The target is an Rv3235 family protein from Sinomonas: MPIASPTPRRLHAVGSDNERKWIAQLAGRITGAALEVLGGHRPVQQLAAWMPRDLLAALQLRASLSRKDTPGAAPELALIHRATTVLSSRATMIRPGIYEACAVASDQLRSRAVAMRLEYSRDSGWRVTALEIG

The starting nanobody, numbered sequentially rather than by an antibody scheme: EVQLQASGGGLVQAGGSLRLSCAASGSGYEIVNMAWYRQSPGKERELVAKSFGEYTDYADSVKGRFTISNDAAKNTVDLQMNSLKPEDTAVYYCNARVIPSNTSDLVLEDVWGQGTQVTVSS

Predicted starting complex, target first:
């Protein structure tokens, strides 16, 4: 059995392969969370550290519209029982401090691709600056 | 949880140098970035330098004199302070922004170390 590491952190060199992998993992986590917001299983405010207010509002609006577009079913039961699993993610550095990332996630009904741009800012760290959900 | 341990402060004459070090320990979180802040008497805490990997950012008042560096293998971030001025006298604080290691919680938290006094005499 390997000895558990006592250290919680990674400091990543700018543009390194470790940074790219970390951004890809982050994009997967954000994708899963965003799809859970669309499905009604996660409050949008849990993404506030990663998205500006206009993206949060757009995501919340889309979530409200998706629930209205589910005819005939009990929305809470249909949405509450769908687990979201991230199937893949990847990230490409466009330039230092800017990545474009794509992730695919499944909610038991379908797989969806999500694309995002992540930018580093001195005030906020990494933030999503564009988000497209297919 | 994450804990930060800062060291290296002290008294130095103007024009001198000091090196501050901050070590992170603990589990259950990942560190997103680390930074040094300072607070002079009667003033608000201000950013001095921030590091994420090799990406760095500095307050204008310290550019060219201070250098932040990190050692990912040791989970440390250091602040080399050269050409110190009396205006640099402050309590210096190490900060880390952290996220839980699992995928269900995306809330960022700030962790602060104990301050370390830097005093620059004229």
């Amino acid at each position: 059995m390997p000895i558990a590491s006592p250290t919680p952190r990674r400091l990543h060199a700018v543009g390194s392969d470790n940074e790219r992998k970390w951004i890809a993992q982050l994009a997967g986590r954000i994708t899963g969370a965003a799809l859970e917001v669309l499905g009604g299983h996660r409050p949008v405010q849990q993404l506030a550290a990663w998205m500006p207010r206009d993206l949060l509002a757009a995501l919340q609006l889309r979530a409200s519209l998706s629930r209205k577009d589910t005819p005939g079913a009990a929305p809470e039961l249909a949405l509450i029982h769908r687990a979201t699993t991230v199937l893949s993610s990847r990230a490409t550095m466009i330039r230092p401090g800017i990545y474009e990332a794509c992730a695919v996630a499944s909610d038991q009904l379908r797989s969806r691709a999500v694309a995002m741009r992540l930018e580093y800012s001195r005030d906020s760290g990494w933030r999503v600056t564009a988000l497209e959900i297919g | 949880e994450v804990q930060l341990q800062a060291s290296g402060g002290g008294l130095v004459q103007a024009g001198g140098s000091l090196r501050l070090s901050c070590a992170a320990s603990g589990s259950g979180y990942e560190i997103v970035n680390m930074a040094w802040y300072r607070q002079s008497p009667g003033k608000e805490r201000e950013l001095v330098a921030k590091s994420f990997g090799e990406y760095t950012d500095y307050a204008d008042s310290v550019k060219g004199r201070f250098t932040i560096s990190n050692d990912a293998a040791k989970n440390t971030v250091d602040l080399q302070m050269n050409s110190l001025k009396p205006e640099d006298t402050a309590v210096y604080y190490c900060n880390a922004r952290v996220i839980p290691s699992n995928t269900s919680d995306l809330v960022l938290e700030d962790v602060w170390g104990q301050g370390t006094q830097v005093t620059v005499s004229s």

All structures here were computed rather than measured, so every effect on binding is a prediction.

The first design combined D105Y and L108Y in the binder's CDR3 and was predicted to impair binding. It replaced an acid and an aliphatic side chain with two large aromatic rings. The nanobody had no reliable placement on the target before or after, so contacts could not explain the difference. The starting sequence remained the reference, the best design so far and the one on which new changes were made.

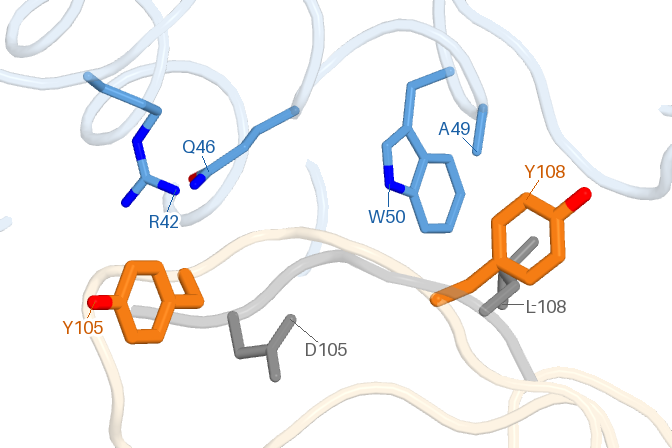
D105Y and L108Y with target Arg42, Gln46, Ala49 and Trp50; in close-ups, old side chains are gray, new ones orange and target residues blue. These views use one predicted model apiece and draw its polar contacts as dashes; the description keeps to bonds found in a majority of the models.

With M34R in CDR1 and I99L in CDR3, the modelled interaction got stronger. The nanobody now took a defined pose, in which its Leu99 packed against target Arg29 and Trp50, while its Arg34 made no consistent contact. Leucine plausibly suited the indole ring and the aliphatic stretch of the arginine, but neither change could be credited alone. Both entered the reference.

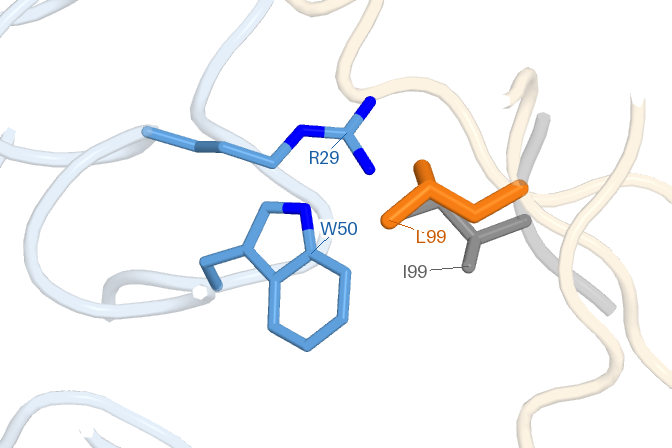
I99L with target Arg29 and Trp50.

The CDR2 pair F52V and Y55V was predicted to destabilize the complex. Binder Phe52 had rested against target Trp22, Tyr120, Gly125 and Trp126. Binder Tyr55 had packed against target Glu19, Gly97, Tyr120 and Trp126, with hydrogen bonds to Glu19 and the Gly97 backbone. Valines were probably too short to cover this aromatic patch and had no side-chain hydrogen bonds to offer. The pose became uncertain, and the pair was dropped.

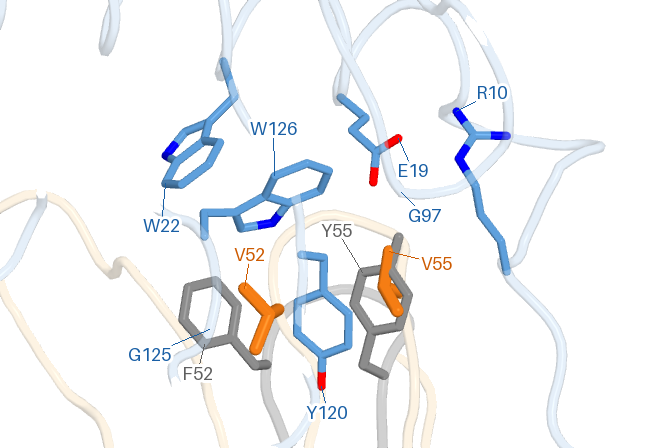
F52V and Y55V with target Glu19, Trp22, Gly97, Tyr120, Gly125 and Trp126.

E30T in CDR1, together with F52M, was also predicted to be harmful. Binder Glu30 had formed a hydrogen bond with target Trp22 and a salt bridge with target Arg29. Threonine is shorter and uncharged, and methionine, though hydrophobic, lacks the flat face of phenylalanine. Either loss might explain why no dependable pose remained, and neither change was kept.

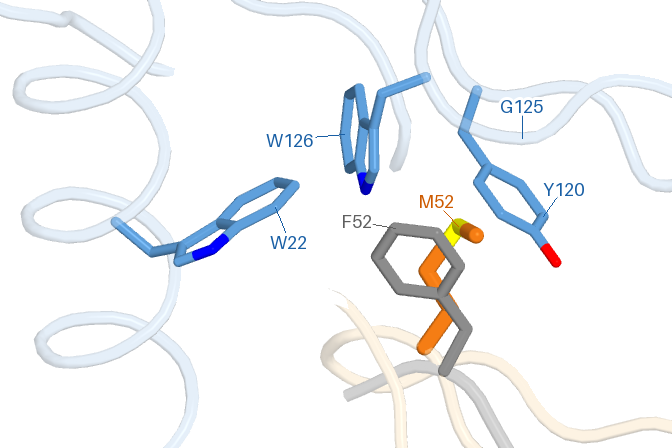
F52M with target Trp22, Tyr120, Gly125 and Trp126.

D57H in CDR2 and N102K in CDR3 were predicted to stabilize the complex. Binder His57 packed against target Arg122 as the aspartate had, but without its salt bridge. Binder residue 102 had no persistent contact as either asparagine or lysine. The pose shifted, and binder Tyr55 lost its hydrogen bond to the target's Gly97 backbone. Histidine can stack on arginine, but the contacts did not account for the gain. This design became the reference.

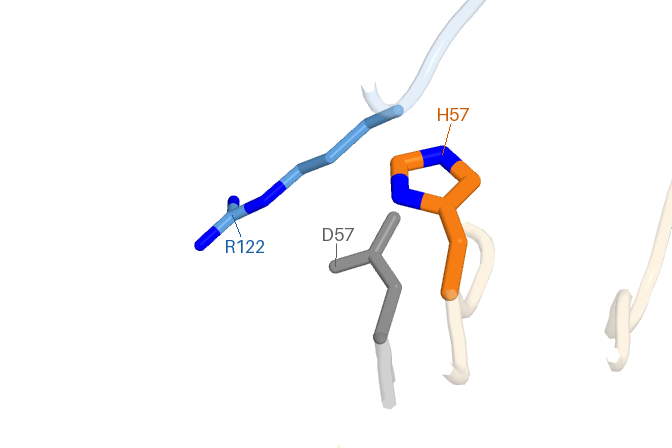
D57H with target Arg122.

Three CDR3 changes, P100A, T103P and L108Q, made the modelled interaction much weaker. The backbones of binder Pro100 and Thr103 had hydrogen-bonded to target Arg29, and binder Leu108 had packed against target Ala49 and Trp50. Moving a proline could have reshaped the loop, while glutamine brought a polar group to a hydrophobic contact. The design had no reliable pose and was discarded, with the cause unresolved among the three.

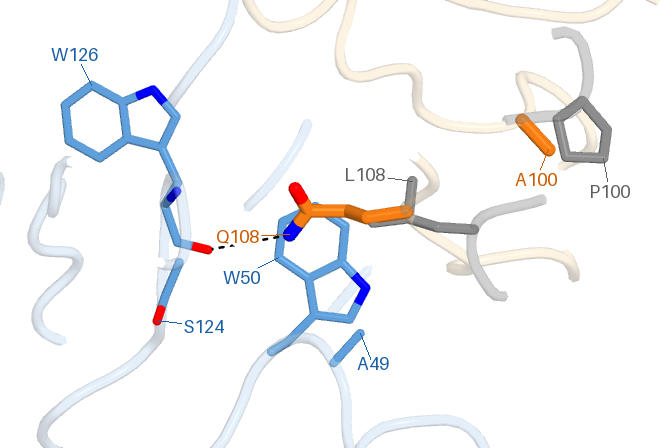
P100A and L108Q with target Ala49, Trp50, Ser124 and Trp126.

Combining E30M with E54F in CDR2 was predicted to impair binding severely. Binder Glu30 had still been hydrogen-bonded to target Trp22, whereas binder Glu54 had only grazed target Gly15. Methionine is a poor hydrogen-bond partner, and phenylalanine added bulk where there had been little packing. Either could have unsettled the pose, which was no longer well defined, and both were dropped.

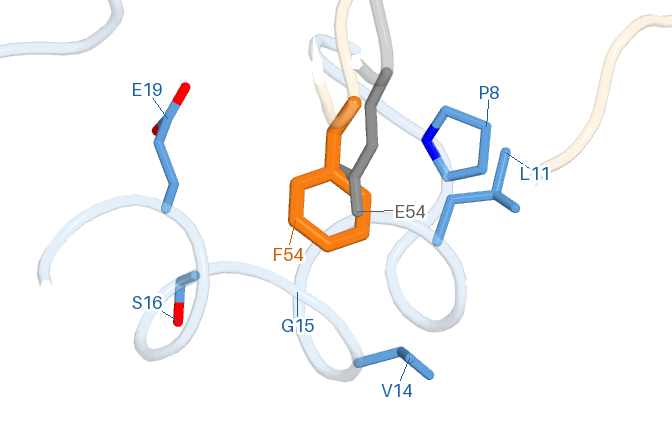
E54F with target Val14, Gly15, Ser16 and Glu19.

H57Y alone was predicted to be very harmful. Binder His57 had lain against target Arg122, but with tyrosine the nanobody could not be placed with confidence. Since both aspartate and histidine had been accommodated, the longer ring may simply not have fitted. Histidine stayed.

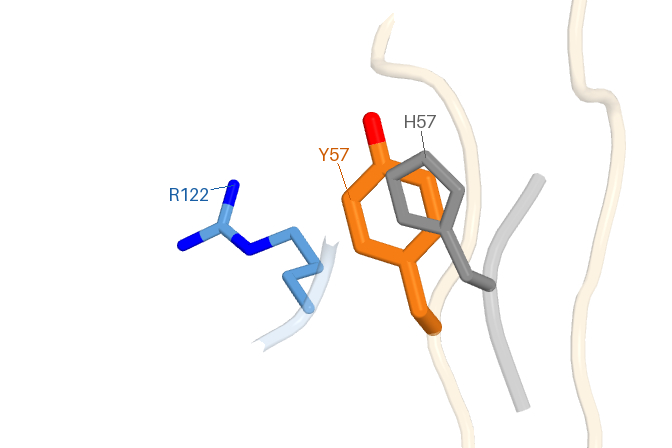
H57Y with target Arg122.

Y55R was predicted to improve binding. Binder Arg55 replaced the tyrosine's hydrogen bond to target Glu19 with a salt bridge and still packed against target Tyr120 and Trp126. Arginine probably suited the site because it combines a positive charge with a long chain and a flat end that can lie against rings. Elsewhere, binder Val32 gained contact with target Trp22, while binder Phe52 lost contact with Trp22 and Trp126. Arg55 joined the reference.

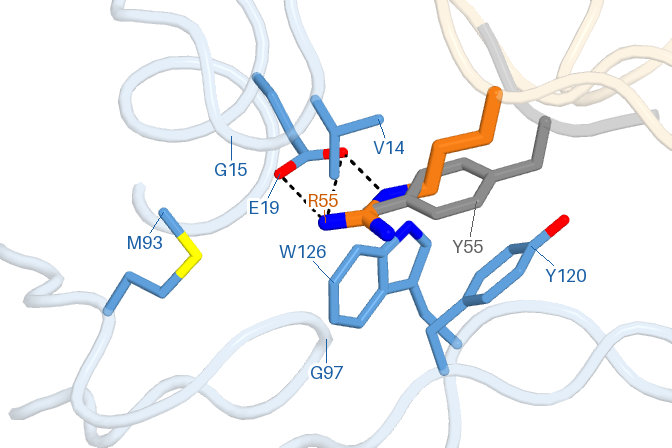
Y55R with target Glu19, Tyr120 and Trp126.

When E54K was paired with the reversion R55Y, the modelled interaction got weaker. Binder Glu54 had only brushed target Ser16, and Lys54 now formed a salt bridge with target Glu19. Binder Tyr55 packed against target Glu19, Tyr120 and Trp126, but the arginine's salt bridge was gone. Moving the positive charge one position along apparently did not compensate, and the reference stood.

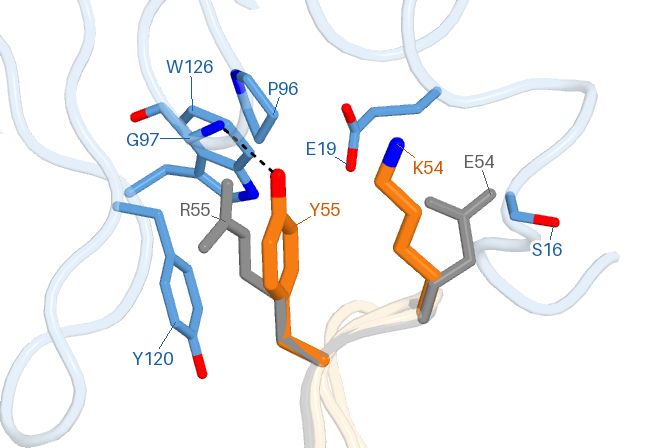
E54K and R55Y with target Ser16, Glu19, Tyr120 and Trp126, the old binder laid onto the new pose.

G28D in CDR1 was predicted to be harmless, leaving binding about the same. Neither glycine nor aspartate made lasting contact with the target, so the added charge presumably had little to act on. It was not carried forward.

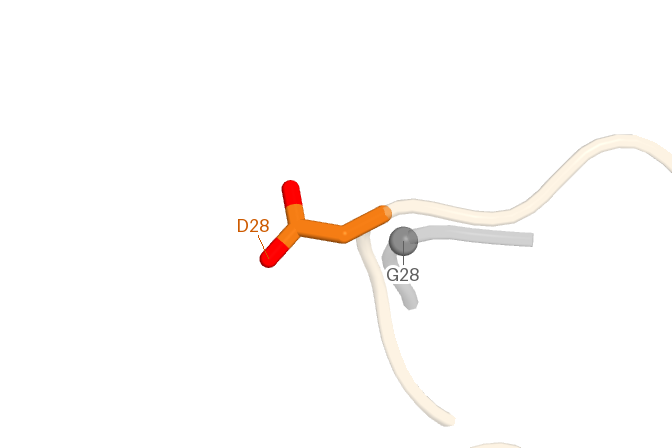
G28D, with no target residue close enough to be drawn.

E54K with S101L in CDR3 was predicted to destabilize the complex. With binder Arg55 still present, Lys54 made no salt bridge and only skimmed target Gly15 and Ser16. Binder Leu101, like the serine before it, found no regular partner. These sparse contacts did not explain the decline, and neither change was retained.

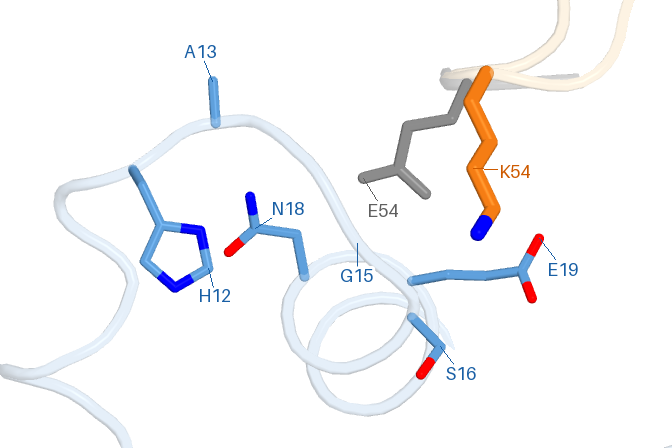
E54K with target Gly15, Ser16 and Glu19.

V32A in CDR1 weakened the modelled interaction greatly. Binder Val32 had touched both target Trp22 and Trp50, whereas alanine reached only Trp22. Binder Glu30 exchanged its hydrogen bond to target Trp22 for one to Gln25, and binder His57 lost the hydrogen bond and packing it had by then with target Tyr120. Removing just two methyl groups thus seemed to disturb the seating of both CDR1 and CDR2. Valine was kept.

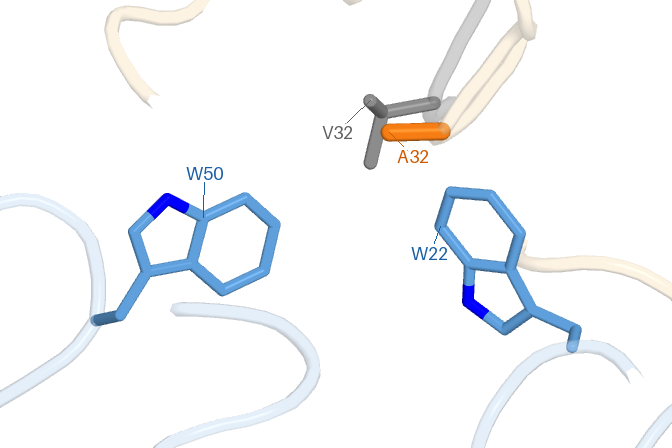
V32A with target Trp22 and Trp50.

L99Q was predicted to be harmful. In the reference, binder Leu99 packed against target Trp50, but glutamine made only glancing contact with Trp50 and Arg29. Its polar amide was probably a poorer match for the indole, and the change was dropped.

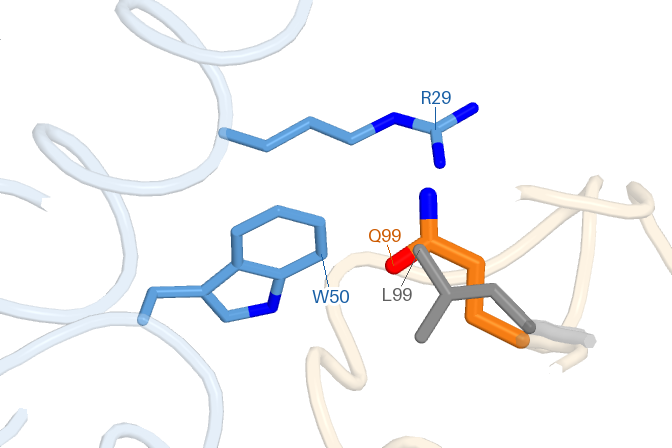
L99Q with target Arg29 and Trp50.

L99D, at the same position, was predicted to impair binding sharply. The packing of binder Leu99 on target Trp50 gave way to an uncertain pose. Although target Arg29 lay nearby, a short, charged side chain apparently suited this site even less than glutamine, perhaps because a carboxylate is costly to shield from water. Leucine remained.

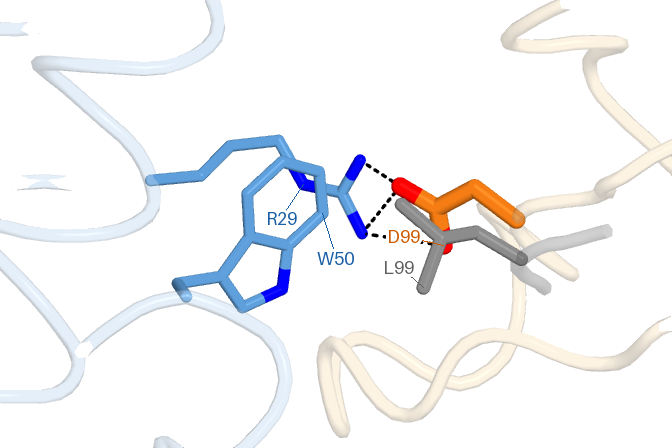
L99D with target Arg29 and Trp50.

G28D, E54K and R55Y together were predicted to destabilize the complex. In a shifted pose, binder Asp28 grazed target Arg9, and binder Lys54 lightly touched target Gly15 and Glu19. Binder Tyr55 held Glu19 by a hydrogen bond in place of the salt bridge and kept the packing on target Tyr120 and Trp126, while binder Phe52 regained Trp126. Adding Asp28 did not rescue the CDR2 pair, and the reference was unchanged.

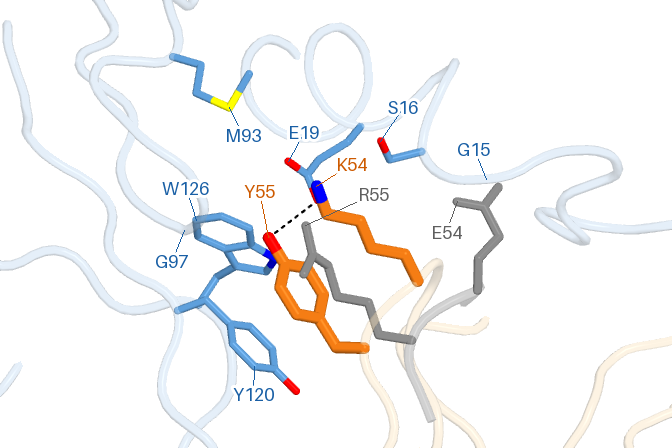
E54K and R55Y with target Gly15, Glu19, Tyr120 and Trp126.

E54K and R55Y, joined by V98L in CDR3, were predicted to stabilize the complex. Binder Lys54 again just reached target Gly15 and Glu19, and binder Tyr55 hydrogen-bonded to Glu19 and packed against target Tyr120 and Trp126. The pose shifted, with binder Thr103 gaining packing on target Arg29 and binder Val32 losing target Trp22. Because the CDR2 pair alone had been predicted to be harmful, V98L made the difference in this background. Neither valine nor leucine there had sustained contact with the target, so the effect was probably indirect, perhaps through the shape of CDR3. All three changes were kept.

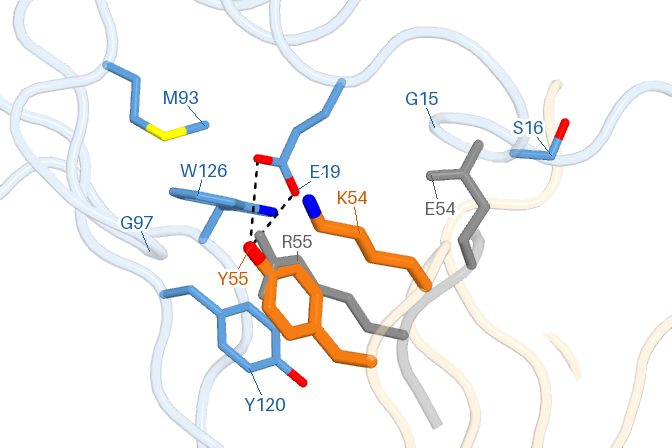
E54K and R55Y with target Gly15, Glu19, Tyr120 and Trp126.

That design was the best overall, with a confidently modelled interface and far stronger predicted binding than the start. It carried M34R, E54K, D57H, V98L, I99L and N102K, with Tyr55 restored: EVQLQASGGGLVQAGGSLRLSCAASGSGYEIVNRAWYRQSPGKERELVAKSFGKYTHYADSVKGRFTISNDAAKNTVDLQMNSLKPEDTAVYYCNARLLPSKTSDLVLEDVWGQGTQVTVSS

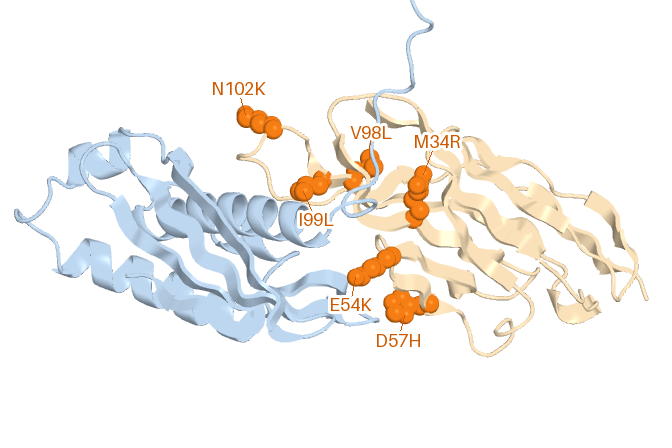
The whole final complex, with the target pale blue, the binder pale orange and side chains that differ from the start as orange spheres.

The predictions favored a binder that gripped the target with all three loops. In CDR3, hydrophobic Leu99, Leu106 and Leu108 covered target Trp50, while the backbone at binder positions 100, 102, 103 and 105 hydrogen-bonded to target Arg29. In CDR2, the preferred set was phenylalanine at 52 against target Tyr120 and Gly125, histidine at 57 against target Tyr120 and Arg122, and tyrosine or arginine at 55, long enough to engage target Glu19 while lying on Tyr120 and Trp126. In CDR1, Ile31 formed backbone hydrogen bonds with target His12 and Val14, and valine was favored over alanine at 32. Leucine at binder position 98 was predicted to help alongside Lys54 and Tyr55, despite making no steady contact.

The clearest things to avoid, by these predictions, were a polar or acidic residue at binder position 99, alanine at 32 and tyrosine at 57. Replacing binder Glu30, Phe52 or Leu108, or moving the CDR3 proline, was also disfavored, although those changes were only tried in combinations.